# Redesigning a Minibinder for a Pyridoxal Phosphate Homeostasis Protein

The target is the pyridoxal phosphate homeostasis protein from Planctomycetota, possibly a single domain of it.

Target sequence: MFSSNAQSLTIRSNLDHVVQRKDAACRQAGRNPNEVRLVGVTKYVDELLARILCTAGCFDLAESRPQRIWKMAESLADFSALQWHLIGHLQRNKVRRTLESVSLIHTVDSQELIDSIEFESKRRNQTTHLLIEVNLSGDPARTGCMMSDTPRLVEFAQSKPHCCVKGLMGMAGISEDIGAARRDFSRLRVERDRIAGTNTAQLPELSMGMTADFEDAILEGATIVRIGSALWQGVLKQGSHD

Starting binder, 75 residues, the first parent sequence: ISEIYDSAKSVDDFLIALLDIDEELAERVDEEVFEAAQEHGIIDEDGYPTSAEAKERKEAFMRELLAEIRERRGW

The predicted pose of the binder on its target:
């Protein structure tokens, strides 16, 4: 009883602090705070802690594994406003069940996955929203499609009647250079703008920025930031990550 | 099931076809393949290849795992 109340107060305080940082970064960028959605990453917590975050008012939640979305969506079904984000690998054989609960897939980086999403979306008579994940590091062992392939993959996804490409997703590379994250974020924004051409509304979303670098991502045009460890500070054991 | 196995071009294609026949079995087989691949260091806990070499070998390794499952289950 006491520890549950303490967890609720800590998570509420953490959320308030992150929101204050997000809003300040928006003001510094000359942007309306409503332009940036905060997505709470729940991959290291159970449904009890995720429920506390929902009760505190965060309804955009993200998981790295489809199976966790399946479980969490069932457990939290009483929150009708929840929007589930998949920010990790989606095997083609898991698309069918994932579409039952997912609101946005951030991690689309292949034509084969797009074909599977289209096929299953058509079966459900629904449109699935997705982002193309771009590898900002240049390291082929890292996730995302290569920057040079991004226009082709966006065009391929846009050709599908039951896919709605909302924008791009990326992660800053690992670097000790203070400015490196901002340069990575700027490259993603510039690529989105180049693909969208004169109609930037066609690709409105830039999903970039996590606990360590989301203020910089906002300064470079982020519309979705993915926050994990900052939300759970003081309620998780060691080893927790975004 | 044997016919689906013989005609599938990949492990994912087999599992997708199996979903149409037996959803519970497809999920169990998928879990068995996933866990074995993780135990052998081919994929990480989130299903991503652990290295460039693992990425290149992933499909061949997954097919070997599926073949072992096929033999055990008598397909």
């Amino acid at each position: 009883m006491f520890s549950s109340n303490a967890q609720s107060l800590t998570i509420r305080s953490n959320l308030d602090h992150v929101v204050q940082r997000k809003d300040a970064a928006c003001r510094q960028a000359g942007r309306n705070p409503n332009e940036v959605r905060l997505v709470g990453v729940t991959k290291y917590v159970d449904e009890l802690l995720a429920r506390i975050l929902c009760t505190a008012g965060c309804f955009d939640l993200a998981e790295s594994r489809p199976q966790r979305i399946w479980k969490m969506a069932e457990s939290l079904a009483d929150f009708s406003a929840l929007q589930w984000h998949l920010i990790g690998h989606l095997q083609r054989n898991k698309v069918r069940r994932t579409l039952e609960s997912v609101s946005l897939i951030h991690t689309v980086d292949s034509q084969e996955l797009i074909d599977s999403i289209e096929f299953e979306s058509k079966r459900r008579n629904q449109t699935t929203h997705l982002l193309i994940e771009v590898n900002l590091s240049g390291d082929p062992a890292r996730t995302g499609c290569m920057m040079s392939d991004t226009p082709r993959l966006v065009e391929f996804a846009q050709s599908k009647p039951h896919c709605c490409v909302k924008g791009l997703m990326g992660m800053a590379g690992i670097s000790e250079d203070i400015g490196a994250a901002r340069r990575d974020f700027s490259r993603l924004r510039v690529e989105r703008d180049r693909i969208a051409g004169t109609n930037t509304a066609q690709l409105p979303e830039l999903s970039m920025g996590m606990t360590a670098d989301f203020e910089d991502a906002i300064l470079e045009g982020a519309t979705i930031v993915r926050i994990g460890s900052a939300l759970w500070q003081g309620v998780l054991k060691q080893g927790s990550h975004d | 099931i044997s016919e689906i196995y013989d005609s599938a071009k990949s492990v994912d294609d087999f599992l997708i076809a199996l979903l149409d026949i037996d959803e519970e079995l497809a999920e169990r087989v998928d879990e068995e393949v996933f866990e074995a691949a993780q135990e052998h260091g081919i994929i990480d806990e989130d299903g991503y290849p652990t290295s460039a070499e693992a990425k290149e070998r992933k499909e061949a390794f997954m097919r070997e795992l599926l073949a072992e499952i096929r033999e055990r289950r008598g397909w």

Every structure and every effect on binding described here is the output of a structure prediction model judging the interface; none of it is measured.

## Helix 3 and the loop after it

Round 1 makes two substitutions in the binder, E27Y in helix 3 and G47T in the loop that follows. E27 faces the target's R97, and G47 sits near the target's H89. What happens to binding?

Prediction: the pair is disfavored by the calculation, and the parent sequence stays as it is. E27 forms a salt bridge with R97, whereas Y27 only lies against it. T47 has no lasting contact with the target. The binder also shifts: E23 gains a salt bridge with R96 and T50 a hydrogen bond to the backbone of P140, but D12 leaves R92 and Y48 loses G88 and its bond to H89. One likely factor is that tyrosine has no charge to offer R97, though G47T may contribute.

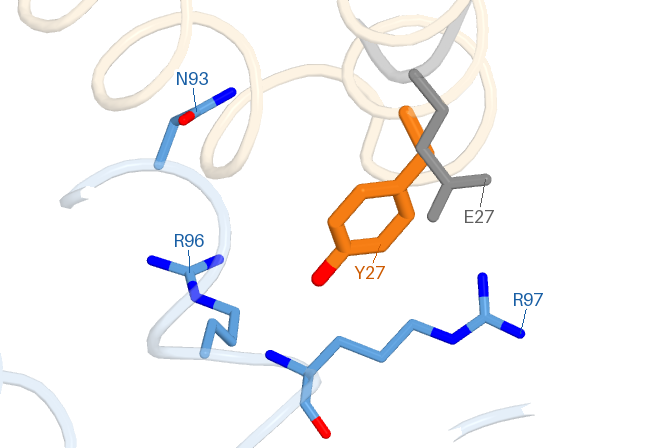
E27Y in close-up, with the old side chain gray, the new one orange and the target's N93, R96 and R97 blue. Here and below, any dashes link polar atoms that lie close in one sampled model; only those that persist from model to model count as bonds in the text.

Round 2 tests Y48F alone. Y48, in the same loop, lies against the target's G88, H89 and T143, and its side chain hydrogen-bonds to the backbone of H89. Does binding survive without the hydroxyl?

Prediction: affinity is much lower, and Y48 is kept. F48 still covers G88, H89 and T143, and D46 gains a hydrogen bond to S64. What disappears is the bond to H89, which phenylalanine cannot make. That loss probably contributes, but it seems a small change for so large a drop.

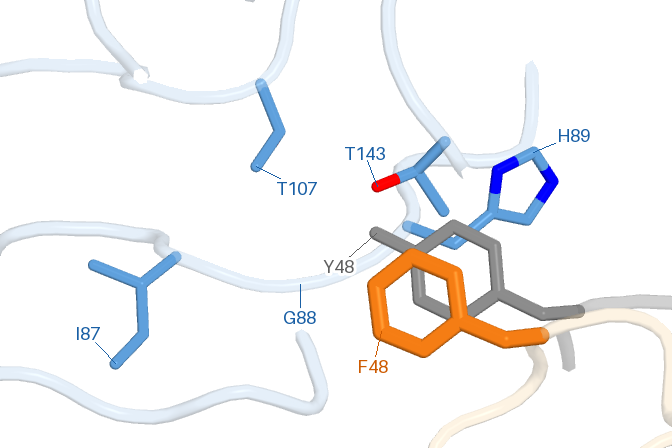
Y48F in close-up, with the target's G88, H89, T107 and T143 among the residues drawn.

## Helix 2 against R92, N93 and R96

Round 3 combines I16M in helix 2 with D46Q in the loop. I16 nestles against the target's R92 and N93, while D46 touches S64. Can both positions take these side chains?

Prediction: the combination is strongly disfavored, and neither substitution is carried forward. The model finds no reliable placement for this variant, so its new contacts cannot be read. The parent contacts with R92, N93 and S64 are what is at stake, but nothing here shows which substitution does the harm.

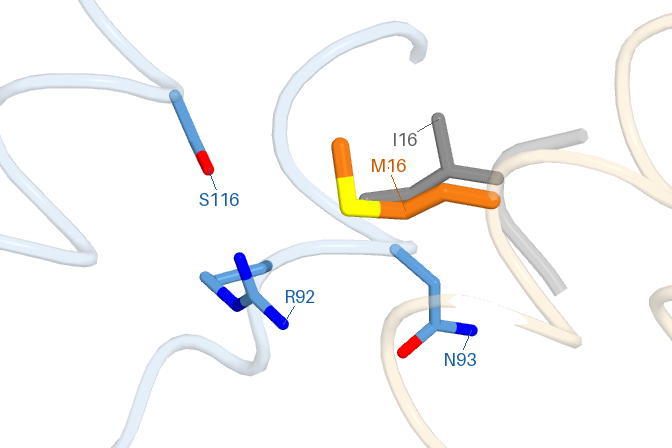
I16M in close-up, with the target's R92, N93 and S116.

Round 4 swaps acid for acid twice: D20E in helix 2, opposite the target's R96, and E27D in helix 3, opposite R97. Is the charge enough, or does side-chain length matter?

Prediction: binding is diminished, and the parent sequence remains. E20 keeps the salt bridge with R96, but D27 merely grazes K94 and R97 where E27 had a salt bridge. New hydrogen bonds from D30 to Q91 and from D46 to S64 do not make up the difference. Aspartate is shorter than glutamate, which may explain the weaker hold on R97, though the two substitutions are not separated.

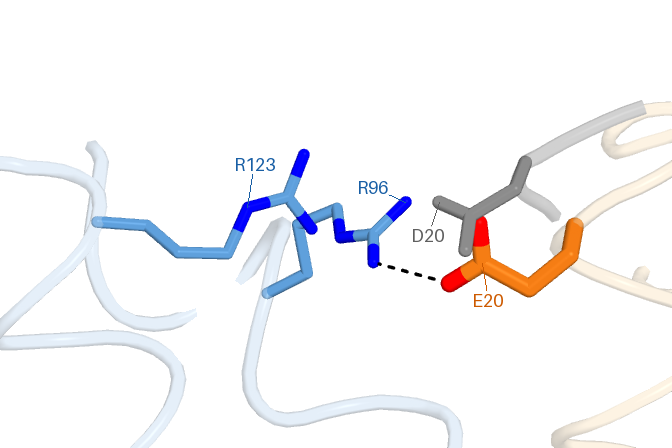
D20E in close-up, with the target's R96 and R123.

Round 5 brings D12W, in helix 2 beside the target's R92, together with D46A in the loop beside S64. How does the interface respond?

Prediction: affinity falls heavily, and both aspartates stay. Again the model gives no trustworthy pose, so the fate of the contacts with R92 and S64 is unknown. Tryptophan is far bulkier than aspartate and carries no charge to match R92, which may hurt, but D46A could be equally responsible.

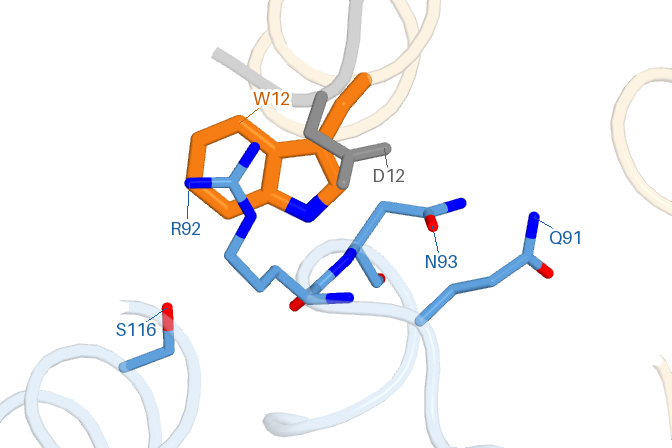
D12W in close-up, with the target's Q91, R92, N93 and S116.

Round 6 makes one substitution, S10Y, in the loop just before helix 2. S10 comes only lightly near the target's R92. Does a large aromatic side chain find more to hold?

Prediction: binding is essentially unchanged, and the parent sequence keeps S10. Y10 touches R92 as lightly as the serine did, while neighboring D12 gains a hydrogen bond to the backbone of R92. With so little contact at position 10 before or after, a neutral result is unsurprising.

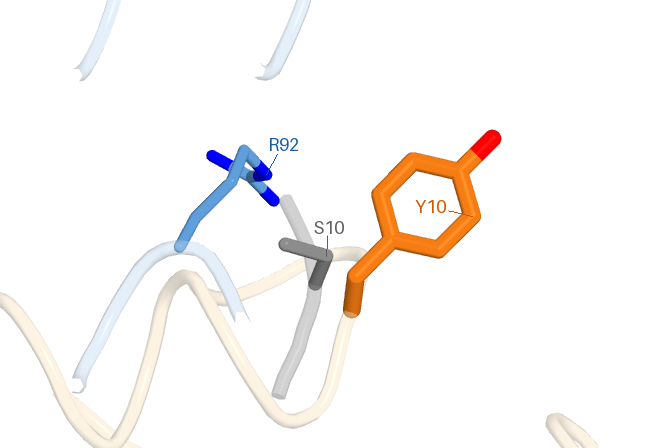
S10Y in close-up, with the target's R92.

## Helix 3 against N93, K94 and R97

Round 7 pairs D30H in helix 3 with K58F in helix 4. D30 hydrogen-bonds to the target's N93 and forms a salt bridge with K94; K58 has slight contact with H89. What does the pair do?

Prediction: it is heavily disfavored, and the parent sequence is unchanged. No dependable pose emerges, so it is unclear whether H30 keeps any hold on N93 or where F58 goes. The contacts do not explain the result, and the blame cannot be divided.

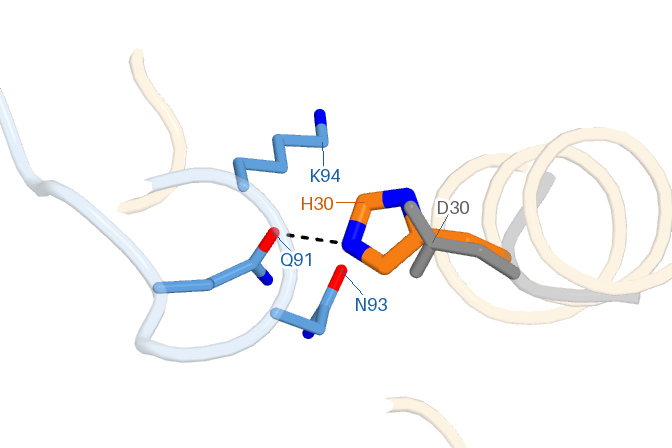
D30H in close-up, with the target's Q91, N93 and K94.

Round 8 makes a different change at the same helix 3 position, D30S, and joins it to Y48F in the loop. Serine is small, polar and uncharged. How does this pair compare with the parent sequence?

Prediction: affinity is higher, and both substitutions enter the parent sequence. S30 keeps the hydrogen bond to N93 but gives up the salt bridge with K94. F48 loses the bond to H89, still covers G88, H89 and T143, and now reaches T107. Elsewhere, D12 hydrogen-bonds to N93, F34 reaches Q91 and E45 forms a salt bridge with K43. Y48F alone was strongly disfavored in round 2, so D30S appears to help when F48 is present; its effect beside Y48 is untested.

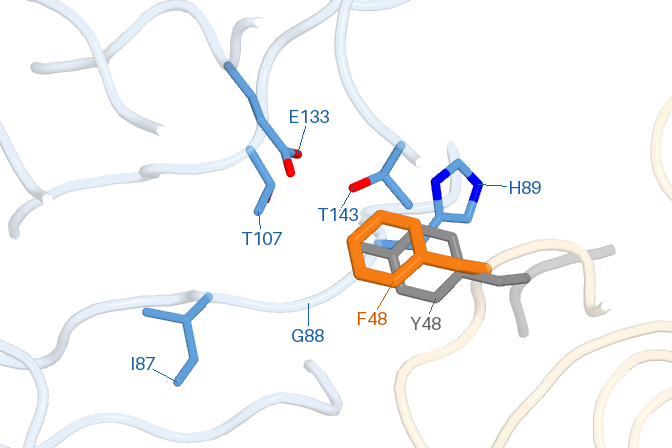
Y48F in close-up, with the target's G88, H89, T107, E133 and T143 among the residues drawn.

Round 9 reverses the charge opposite the target's R97 with E27R in helix 3. What follows?

Prediction: binding is diminished, and E27 stays. R27 still lies along R97, but the salt bridge is replaced by two positive charges close together. Their repulsion is a likely reason for the loss, and here no second substitution clouds the view.

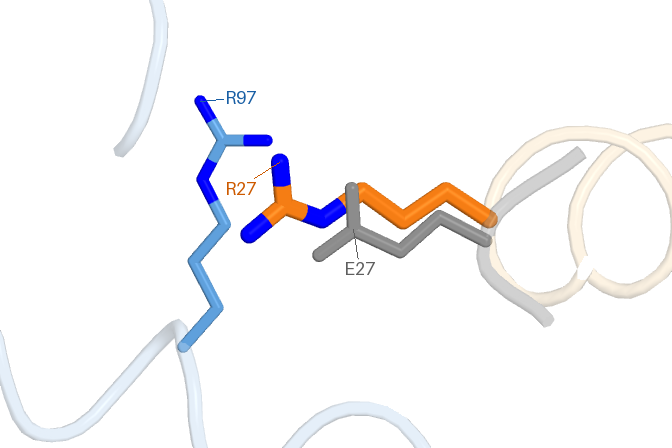
E27R in close-up, with the target's R97.

## The loop from E45 to F48

Round 10 changes E45L. In the parent sequence, E45 forms a salt bridge with the target's K43. Would a greasy side chain serve as well?

Prediction: the substitution is disfavored, and E45 is retained. L45 cannot pair with K43 and makes only faint contact with R65. Losing an acid among these basic residues may account for part of the drop.

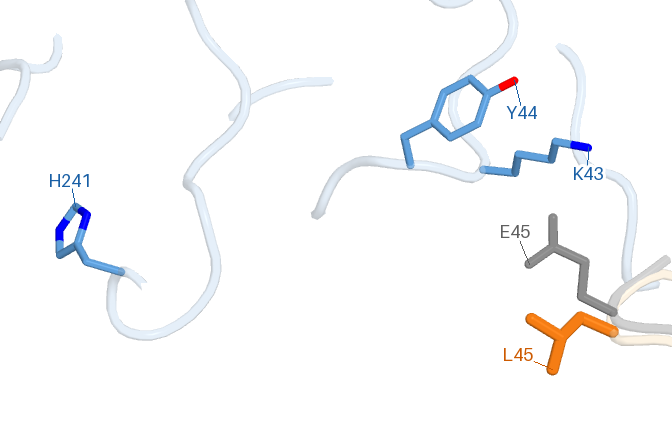
E45L in close-up, with the target's K43 and Y44 among the residues drawn.

Round 11 tests D46Q by itself. D46 has a salt bridge with the target's K43, a side-chain contact and hydrogen bond with S64, and a backbone-to-backbone bond with H89. Can a neutral amide replace the acid?

Prediction: affinity is lower, and D46 remains. Q46 still touches S64 and keeps the backbone link to H89, but the salt bridge with K43 and the hydrogen bond to S64 are gone, as is E45's salt bridge with K43. The missing negative charge is the probable weakness.

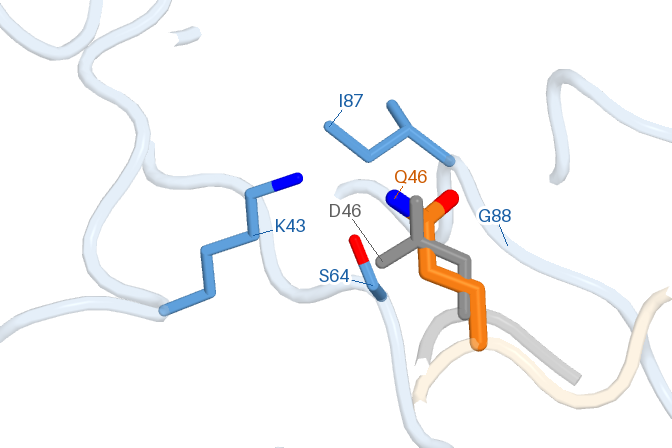
D46Q in close-up, with the target's K43, S64, I87 and G88.

Round 12 joins L19D, in helix 2 against the target's R96, to F48M in the loop. What becomes of the interface?

Prediction: the pair is strongly disfavored, and neither substitution is kept. With no reliable pose, the new contacts are unknown. The variant gives up a nonpolar side chain at 19 and an aromatic ring at 48, and either loss could matter.

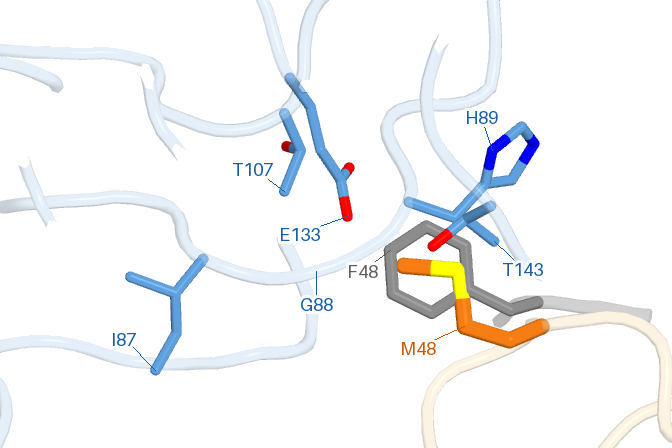
F48M in close-up, with the target's G88, H89, T107 and T143 among the residues drawn.

Round 13 asks about position 48 alone: F48L. Is a nonpolar side chain sufficient, or is the ring needed?

Prediction: binding drops sharply, and F48 stays. L48 touches only T143, losing G88, H89 and T107. E45's salt bridge with K43 and D46's bonds to S64 and H89 vanish too. Leucine is smaller and lacks a flat ring, so it probably covers this surface poorly.

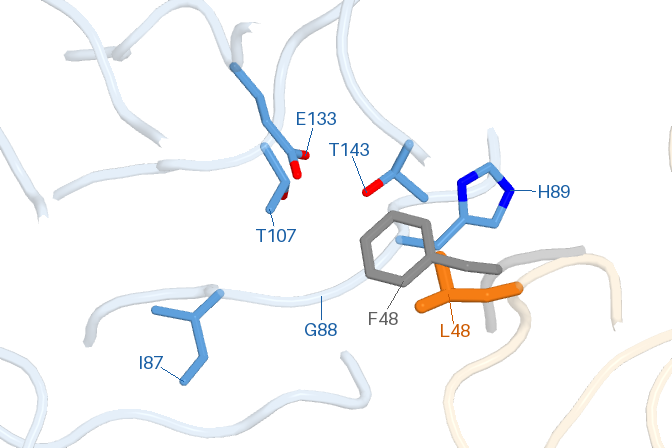
F48L in close-up, with the target's G88, H89, T107 and T143 among the residues drawn.

## Helix 3 near R65, and the loop again

Round 14 replaces a polar side chain with a nonpolar one, Q38L, toward the end of helix 3. Q38 has only marginal contact with the target's R65. Does the exchange matter?

Prediction: it is favored by the calculation, and L38 joins the parent sequence. Its touch on R65 is as light as before, and E45 even loses its salt bridge with K43. That salt bridge is therefore not indispensable, and the contacts do not explain the gain.

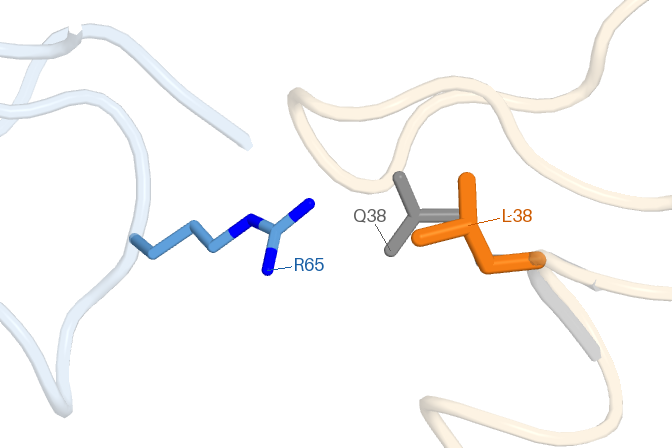
Q38L in close-up, with the target's R65.

Round 15 returns to the loop with D46T, a small polar side chain in place of the acid that meets the target's K43 and S64. Does it hold?

Prediction: affinity is far lower, and D46 is kept. T46 still touches S64 and keeps the backbone bond to H89, but the salt bridge with K43 and the hydrogen bond to S64 are lost. A52 also leaves A141, while S30 gains a hydrogen bond to K94. As with glutamine, the loss of charge is a plausible cause.

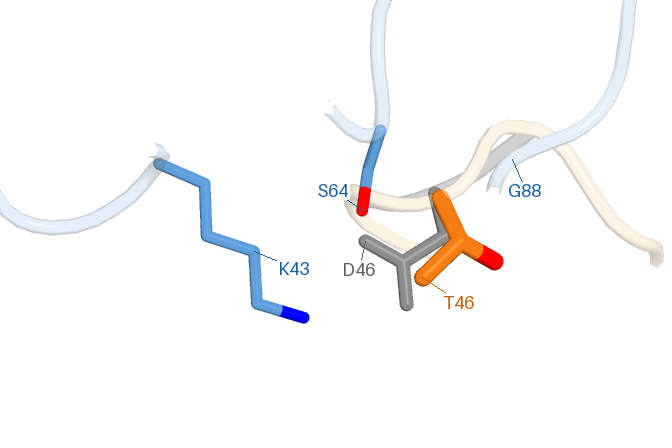
D46T in close-up, with the target's K43, S64 and G88.

Round 16 combines F34I in helix 3 with G47M in the loop. F34 lies over the target's R65 and Q91; G47 has slight contact with H89 and Q91. Can the helix do without its ring?

Prediction: the pair is strongly disfavored, and the parent sequence stands. The model offers no confident arrangement, so the new contacts stay unknown. Isoleucine has no aromatic face to set against R65, a possible cause, but G47M may share it.

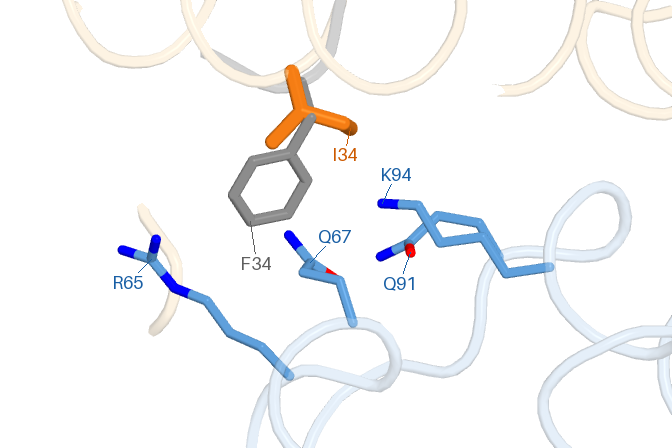
F34I in close-up, with the variant laid onto the earlier design's pose and the target's R65, Q67, Q91 and K94 drawn.

## Helix 3 and helix 4

Round 17 makes E23P in helix 3 and K58Y in helix 4. E23 has no lasting contact with the target, and K58 only brushes H89. What do they do together?

Prediction: the pair is predicted to boost binding, and both substitutions are carried forward. Neither P23 nor Y58 holds a steady contact. The changes appear elsewhere: S10 hydrogen-bonds to R92 and S30 to K94, while A52 leaves A141. The new bonds may help, but how the substitutions bring them about is unclear, and neither can be credited alone.

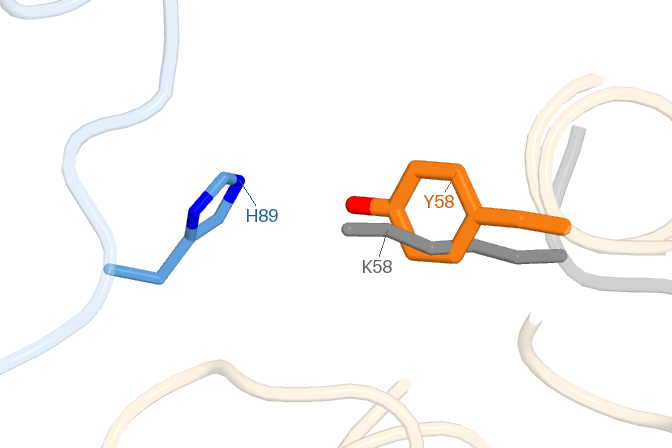
K58Y in close-up, with the target's H89.

The result of round 17 is the best design overall, with a predicted affinity far higher than the starting binder's. It carries E23P, D30S, Q38L, Y48F and K58Y.

Final binder: ISEIYDSAKSVDDFLIALLDIDPELAERVSEEVFEAALEHGIIDEDGFPTSAEAKERYEAFMRELLAEIRERRGW

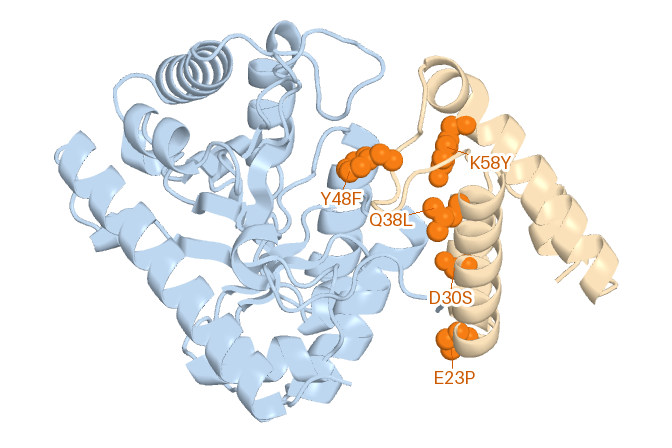
The whole final complex, with the target pale blue, the binder pale orange and the side chains that differ from the start shown as orange spheres.

## What this target wants from a binder

The predictions favor an acidic binder face against a basic target surface. In helix 2 of the final model, D12 and D13 meet R92 and D20 meets R96, while L15, I16 and L19 supply nonpolar contact with R92, N93 and R96. D13 and L15 were never varied, and the others changed only alongside a second substitution, so their importance rests mainly on the contacts.

Position 27 calls for glutamate to pair with R97: arginine alone is disfavored, as are tyrosine and aspartate in combinations. Position 30 suits a small polar serine, at least beside F48. F34 offers an aromatic ring to R65 and Q91, though its one replacement came with G47M.

In the loop, D46 should stay acidic for K43 and S64; glutamine and threonine each lower predicted affinity on their own. Position 48 needs an aromatic ring over G88, H89, T107 and T143. Leucine fails there, and phenylalanine is favored with S30 but not with D30. E45 is better kept than changed to leucine, even though its salt bridge is dispensable. In helix 4, K55 bonds to the backbone of P140 and R142, and is untested.

What to avoid, then, is positive charge facing R97, loss of the acid at 46, and loss of the ring at 48. The gains with Q38L and with E23P plus K58Y also show that predicted binding can improve through positions with little direct contact, for reasons the contacts leave open.